The target is a histidine kinase from Chloroflexales, possibly just one domain of it: MTLHQPVTLIATLGGQPQVVTFALDALLAQGEAISEVYVLHLSFANPRTRQAWQRLQAEFVDDYYAGRRCRLRHVPITRNGNELDDIRNESDAEAAFAAIRDLIVSLKTEGRRLHLCISGGRRMLALLATAVITIFGDFSDRLWHMHTPEATLARVKDGAQMHVNPEDGVRLITVPLNPWGAYFPALRDLAQLTPANLPVYLRQFTAVEDPRCRRVWEQLSPRERDVLRAFAQGLRPDQVAERLSISLSTVNTHKTNILAECRNVWEVPPEETLNYRFIREHFATFIERV

The starting design is an 82-residue minibinder with three helices: GEEERKKLAEELRKESKIVIKIIQKRLENGDDKDIIQRDFSKLFDLIMRQLDAIPEDDLEAFPKLNNIAAHYFLFKMILEKL

This is the structural model for those sequences.
């Protein structure tokens, strides 16, 4: 039982204000004693965002929400004193991150338990807010996706309905959160780190699986997959033949079939030549994961 | 499960410390701060492209992209201090 512990809902806001009230209603129904709501938003020069904010404000009269003390605050995302209308580049993202960091660090310093709802507004804003709570949050904090079934969405969108009944199927879904804030002292102690290979680390996080590699792989026979793996590892055709104990003629047949599938999936023009080096260039990282 | 989340959190913590140490090693070896910054700007571009490719309610892909974004911003904050 969490008596008198302050609980804050943070939500990203775009043109769909009902996402915030649906999340707040669901959390209150779960027994969360939410006493304040912060919404993160881009420029009110966008009338959809401004109108969404106004509809949300109407739900909070004199710092009460549905008969409970709960205040609504907002955090415009600014850069150099100007509200951003989008997050288009690294500098915009850094400004947004800093604004969200300042909010979240302040709230955690006050001892608040945080709920973050990422279902509203621009997706980049949700990603930045989640990155902040990952770094600075702790195990008491929760990350949520507010799911609205398609049939219900048609009735409620743009704030046409700010509240729903249980039969409308709106669900608050837990999103996995592993906050580094619980491990913050270990992250600050650089002398405790084991050396790491930055190219390997970045490759794991930056080389998100190319779906075209998966599409090719799924069309190949087991023998063709063995040939693809060998080429992806940098072997020449004669070396592939030796490793797999098959004739060079058989290797070339499998190679031709693999490259035909690659041509189809990458939509390579007929005038462009493909050879086995294409496999090395595009599949080297992929084959480490199969 | 809870055990899998603890293992993932431990692996990500170790990877974060490793990346921080690599940045320090590059600086100690005389690499220009601007070159290091440029290498990490490539990660930001990837984050932007991948965000458009995954649904926001994908409970597997979105958290992984979030962790990459968190590492990027951690690096940016550390690099600004160095």
């Amino acid at each position: 039982m969490t008596l008198h512990q302050p609980v804050t809902l943070i939500a990203t806001l775009g043109g769909q204000p009902q996402v915030v009230t649906f999340a707040l209603d669901a959390l209150l129904a779960q027994g969360e004693a939410i006493s304040e709501v912060y919404v993160l938003h881009l420029s009110f020069a966008n009338p959809r965002t401004r109108q969404a904010w106004q509809r949300l404000q109407a739900e909070f009269v004199d710092d009460y929400y549905a008969g409970r003390r709960c205040r609504l605050r907002h955090v415009p995302i600014t850069r150099n004193g100007n509200e951003l209308d989008d997050i288009r580049n690294e500098s915009d993202a850094e400004a947004a991150f800093a604004a969200i960091r300042d909010l979240i660090v302040s709230l955690k310093t006050e001892g608040r338990r945080l709920h973050l709802c990422i279902s509203g507004g621009r997706r980049m804003l949700a990603l930045l807010a989640t990155a902040v709570i990952t770094i600075f949050g702790d195990f008491s904090d929760r990350l949520w996706h507010m799911h609205t079934p398609e049939a219900t969405l048609a009735r409620v969108k743009d704030g046409a309905q700010m509240h729903v009944n249980p039969e409308d199927g709106v669900r608050l879904i837990t999103v996995p959160l592993n906050p580094w804030g619980a491990y913050f002292p270990a992250l600050r102690d650089l002398a405790q780190l084991t050396p790491a290979n930055l190219p390997v680390y970045l490759r794991q996080f930056t080389a998100v699986e190319d779906p075209r590699c998966r599409r090719v792989w799924e069309q190949l026979s087991p023998r063709e997959r063995d040939v693809l793996r060998a080429f992806a590892q940098g072997l020449r055709p004669d070396q592939v033949a030796e490793r797999l104990s098959i004739s060079l003629s058989t290797v070339n047949t499998h190679k031709t079939n693999i490259l035909a599938e690659c041509r189809n999936v990458w939509e390579v023009p007929p005038e462009e030549t493909l050879n086995y080096r294409f496999i090395r260039e595009h599949f080297a990282t992929f084959i480490e994961r199969v | 499960g809870e055990e899998e989340r603890k293992k993932l959190a431990e692996e990500l913590r170790k990877e974060s410390k490793i990346v921080i140490k690599i940045i320090q090693k590059r600086l100690e070896n005389g690499d220009d701060k601007d070159i290091i910054q440029r290498d990490f700007s490539k990660l930001f571009d990837l984050i932007m492209r991948q965000l458009d490719a995954i649904p926001e309610d994908d409970l597997e892909a979105f958290p992984k992209l979030n962790n990459i974004a968190a590492h990027y911003f951690l690096f940016k904050m550390i690099l600004e201090k160095l």

The site is a largely hydrophobic, helical surface of the target that includes M124, L127, I135 and W180, with charged E90, E94 and R123 alongside. The binder initially meets it mainly through its second and third helices. Below, residues numbered above 82 are the target's, and the rest are the binder's.

All structures and binding effects here are a model's predictions, plausible but unmeasured. Each candidate makes one substitution in the template, the best design so far, and is compared with it.

Problem: What follows from changing Y to I at position 72, in the third helix?

Solution: This is expected to hurt badly. Y72 rests against the target's E90 and hydrogen-bonds to it, whereas the candidate has no reliable pose. Isoleucine is shorter and lacks a hydroxyl, which may explain the loss.

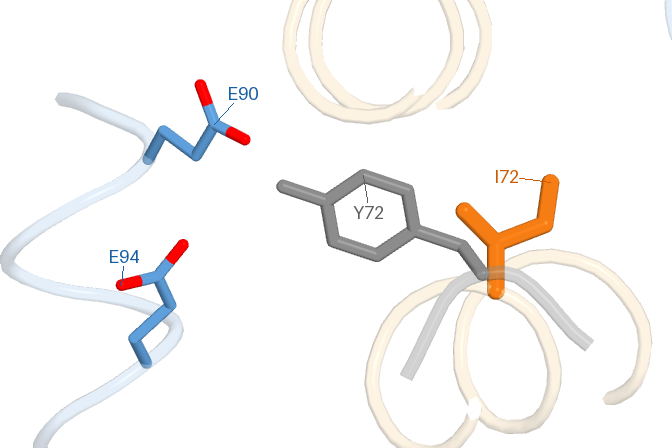
Y to I at position 72 near E90 and E94, with the old side chain gray, the new one orange and target residues blue. Here and below, any dashes link polar atoms that lie close in one sampled model; a bond that most other predictions lack is treated as absent in the text.

Problem: How does R to M at position 13, in the first helix, fare?

Solution: The predicted effect is positive. R13 has no lasting target contact, but M13 nestles against F184, L187 and F205, a patch that probably suits a flexible, uncharged chain. The pose shifts, and A9, K17 and I20 gain contacts too. This candidate becomes the template.

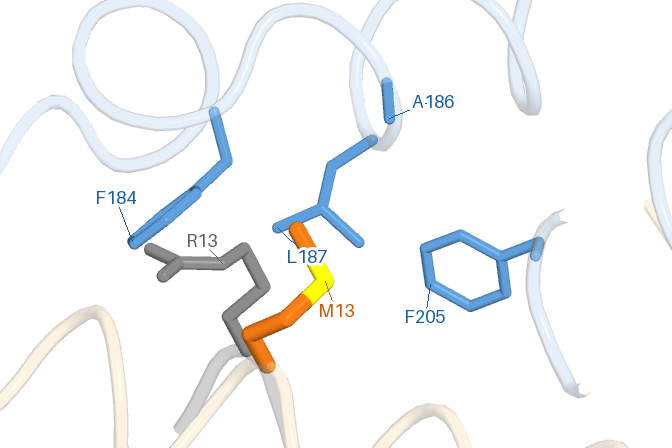
R to M at position 13, with F184, A186, L187 and F205.

Problem: What about L to G at position 74, in the third helix?

Solution: The predicted effect is strongly negative. L74 touches the target's A191 in the template, and with glycine the model settles on no convincing pose. Removing the side chain likely leaves a cavity and loosens the helix.

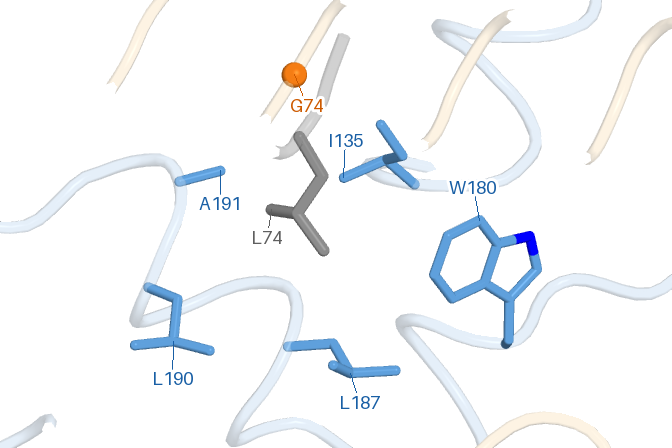
L to G at position 74, among I135, W180, L187, L190 and A191.

Problem: What does Q to N at position 24, in the first helix, do?

Solution: It is expected to hurt considerably. Q24 touches L202 and hydrogen-bonds to T206. Asparagine, one carbon shorter, lies against P199 and L202 but loses that bond, perhaps for lack of reach. The pose shifts, pulling A9 off Y183 and F184, and L12 off W180.

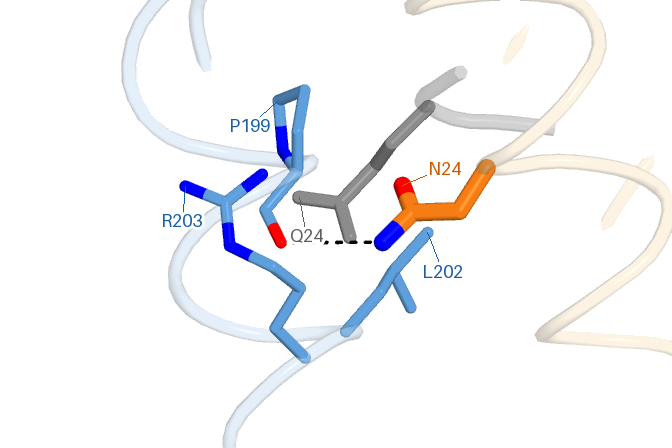
Q to N at position 24, near P199, L202 and R203.

Problem: How does binding respond to L to F at position 65, in the third helix?

Solution: A large negative effect is predicted. L65 sits against the target's L127, which phenylalanine only grazes, and Y72 loses its packing against E90. The rigid ring apparently fits less well, despite being hydrophobic too.

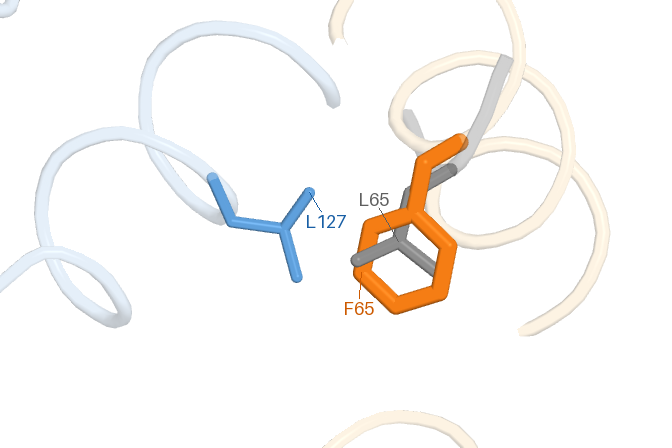
L to F at position 65, beside L127.

Problem: What comes of F to V at position 62, also in the third helix?

Solution: The substitution is expected to hurt. F62 spans I118, A126, L127 and T130, while valine merely brushes R123 and L127. It seems too small to fill this hydrophobic recess.

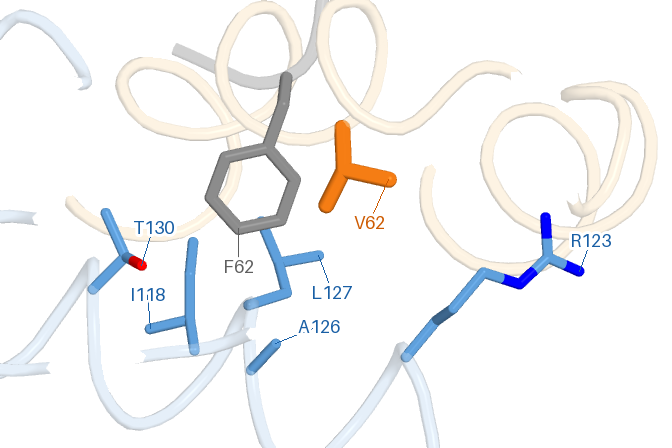
F to V at position 62, with I118, R123, A126, L127 and T130.

Problem: And F to Y at position 62?

Solution: The predicted effect is negative. Tyrosine hydrogen-bonds to R123 but gives up all of phenylalanine's packing, and L51 parts from L127. Together with valine, this suggests that the recess needs both bulk and a nonpolar tip.

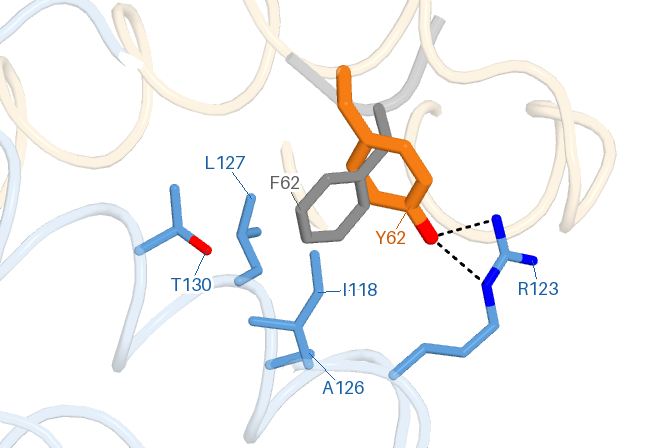
F to Y at position 62, with I118, R123, A126, L127 and T130.

Problem: What happens with L to F at position 74?

Solution: This is expected to help. Where leucine touches A191, phenylalanine reaches W180, L187, L190 and F205. A larger ring plausibly fills this aromatic and aliphatic pocket better, consistent with the glycine result. H71, M77 and I78 each lose a contact, but R5 and A9 now meet P179, and L8 forms a backbone hydrogen bond with N178. The candidate is the new template.

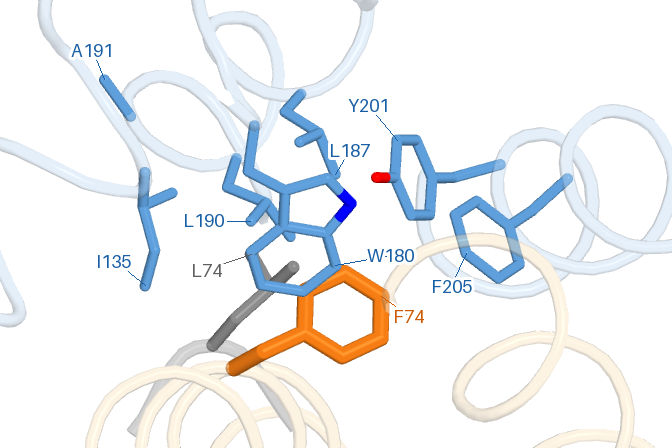
L to F at position 74, among W180, L187, L190, A191 and F205.

Problem: What is the effect of E to D at position 56, in the loop before the third helix?

Solution: The predicted effect is neutral. E56 hardly reaches the target's R123, and D56 forms a salt bridge with it. Water may compete for such a pair, leaving little net gain. The template keeps E56.

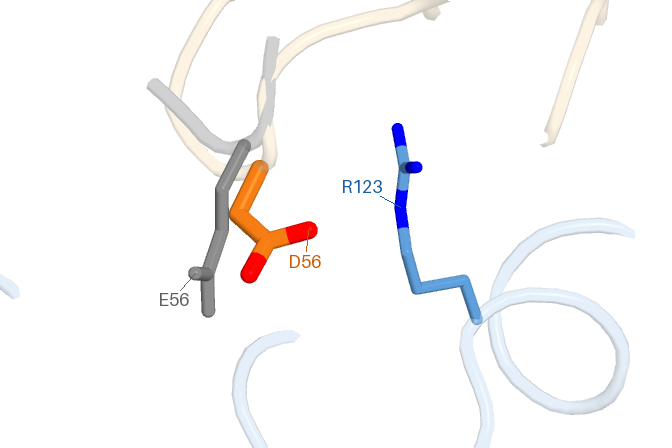
E to D at position 56, beside R123.

Problem: How does P to H at position 63, early in the third helix, turn out?

Solution: It is expected to hurt. Histidine keeps proline's contact with P176 and adds a hydrogen bond to that residue's backbone, yet the first helix loses the R5 contact with P179 and the L8 bond to N178. Proline's compact, rigid ring may seat the binder better.

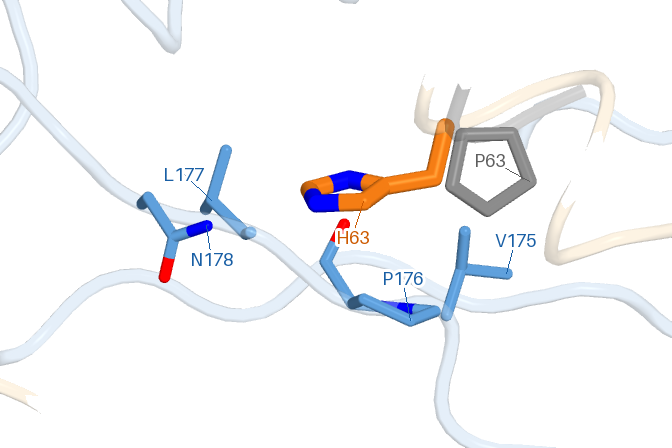
P to H at position 63, along V175, P176, L177 and N178.

Problem: What results from I to E at position 20, in the first helix?

Solution: The predicted effect is sharply negative. I20 lies against L202, F205 and T206, and with glutamate no dependable pose emerges. Burying a charge on this mostly nonpolar patch is probably too costly.

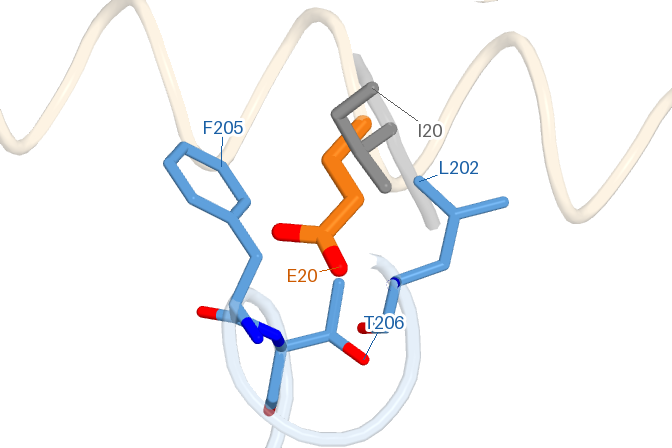
I to E at position 20, facing L202, F205 and T206.

Problem: What about its neighbor, with K to L at position 21?

Solution: This is expected to hurt a great deal. Both side chains touch T206, so the local contact does not explain the result. Farther along the helix, R5 and A9 leave P179, and L8 loses its bond to N178.

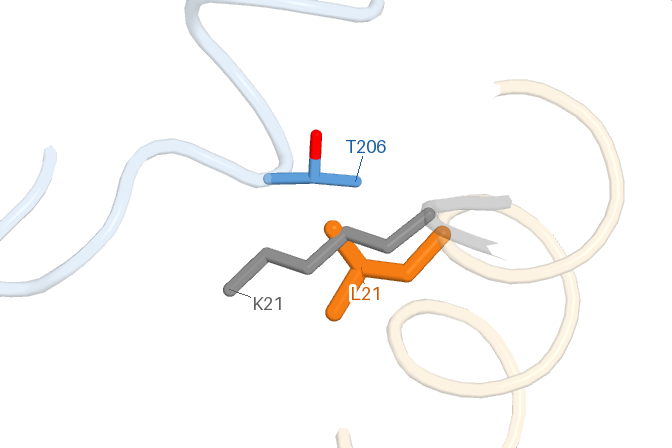
K to L at position 21, beside T206.

Problem: Where does M to E at position 48, in the second helix, lead?

Solution: The model predicts a strongly negative effect. M48 leans on the target's M124, whereas glutamate holds no stable contact, presumably preferring water to that greasy side chain. The first helix's contacts with N178 and P179 also disappear.

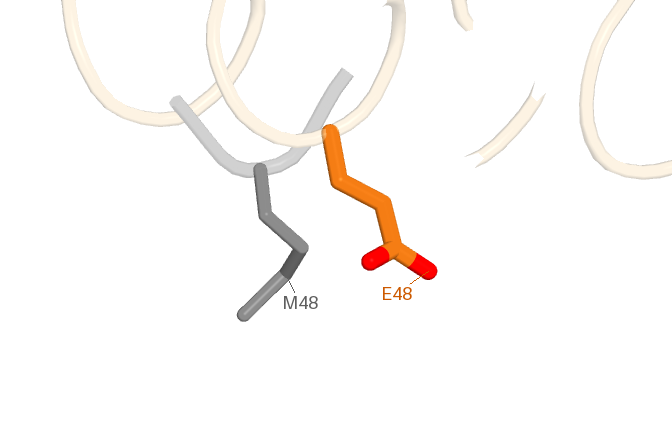
M to E at position 48, with no target residue near enough to draw.

Problem: What does E to R at position 2, at the start of the first helix, bring?

Solution: It is expected to hurt severely. E2 only skims Y183, and R2 makes no persistent contact, too small a difference to explain the outcome. The contacts with N178 and P179 are lost again. A positive charge may destabilize the helix's amino end, though that is conjecture.

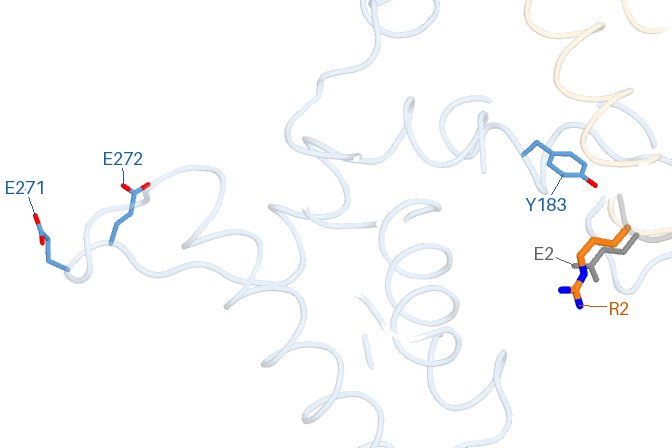
E to R at position 2, with Y183, E271 and E272.

Problem: How does L to N at position 8, in the same helix, compare?

Solution: It is expected to make little difference. The backbone hydrogen bond between L8 and N178 goes, as does the A9 contact with P179, and asparagine adds no regular contact. Those losses alone therefore seem insufficient to explain the earlier setbacks. The template keeps L8.

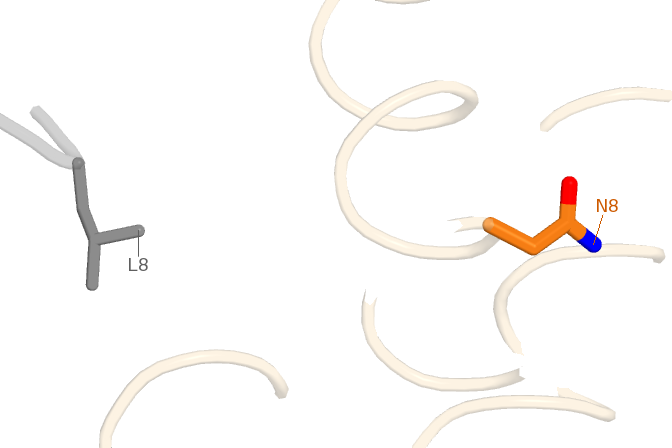
L to N at position 8, with no target residue near enough to draw.

Problem: What happens on changing S to D at position 41, in the second helix?

Solution: The predicted effect is negative. S41 hydrogen-bonds to the target's E90. Aspartate instead presses a negative charge against it, and the binder's D45 also ends up close by, so repulsion is the likely cause.

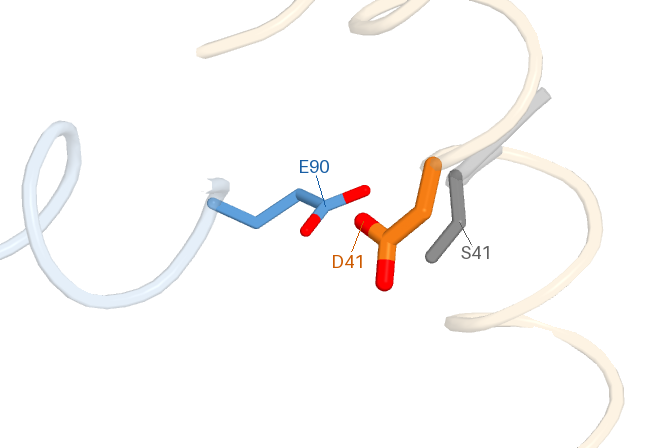
S to D at position 41, beside E90.

Problem: What follows from F to D at position 44, one helical turn along?

Solution: This is expected to hurt greatly. F44 covers N89, E90, A93 and M124, while the candidate cannot be placed with confidence. Aspartate removes a broad nonpolar surface and would probably be repelled by E90.

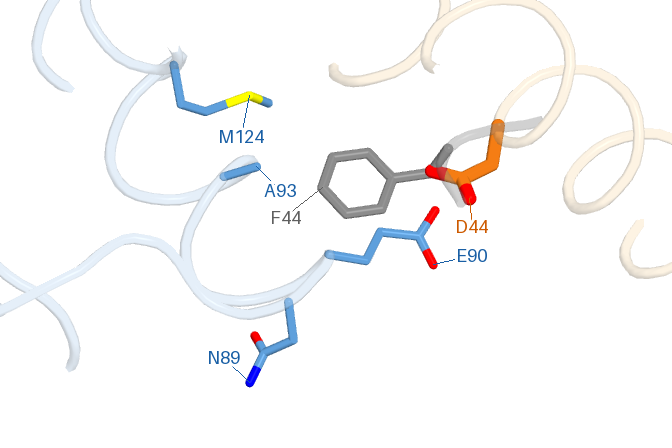
F to D at position 44, with N89, E90, A93 and M124.

The best design carries two substitutions, R to M at position 13 and L to F at position 74. It has a confidently modelled interface and is predicted to bind far better than the starting design: GEEERKKLAEELMKESKIVIKIIQKRLENGDDKDIIQRDFSKLFDLIMRQLDAIPEDDLEAFPKLNNIAAHYFFFKMILEKL

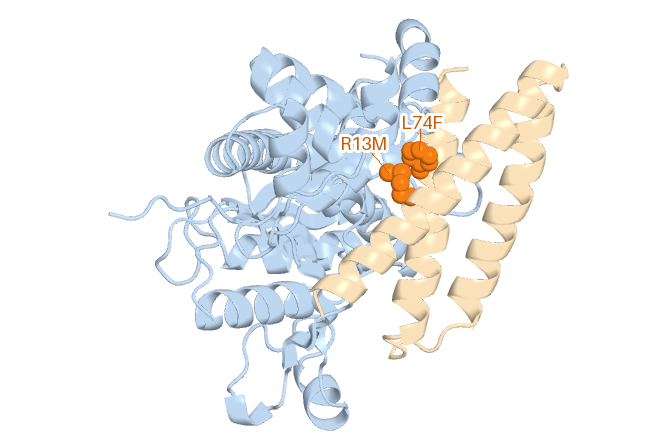
The final complex, target pale blue and binder pale orange, with the side chains that differ from the start as orange spheres.

Against this target, the predictions favor well-fitted hydrophobic side chains on two patches. On the one formed by W180, F184, L187, L190, L202 and F205, they favor methionine at binder position 13, isoleucine at 20 and a large ring at 74. Around M124 and L127, they favor phenylalanine at 44 and 62, methionine at 48 and leucine at 65. F73 and M77 also cover nonpolar surface near F97, though neither is varied here.

At the acidic E90, the predictions favor hydroxyl partners, S41 and Y72, with K76 supplying salt bridges to E90 and E94. They also favor keeping Q24 and P63, along with E2 and K21, whose roles remain unclear, while positions 8 and 56 tolerate the changes tried. They disfavor charges on the hydrophobic patches, acids beside E90, smaller side chains in the pockets, and new hydrogen bonds gained at the expense of packing.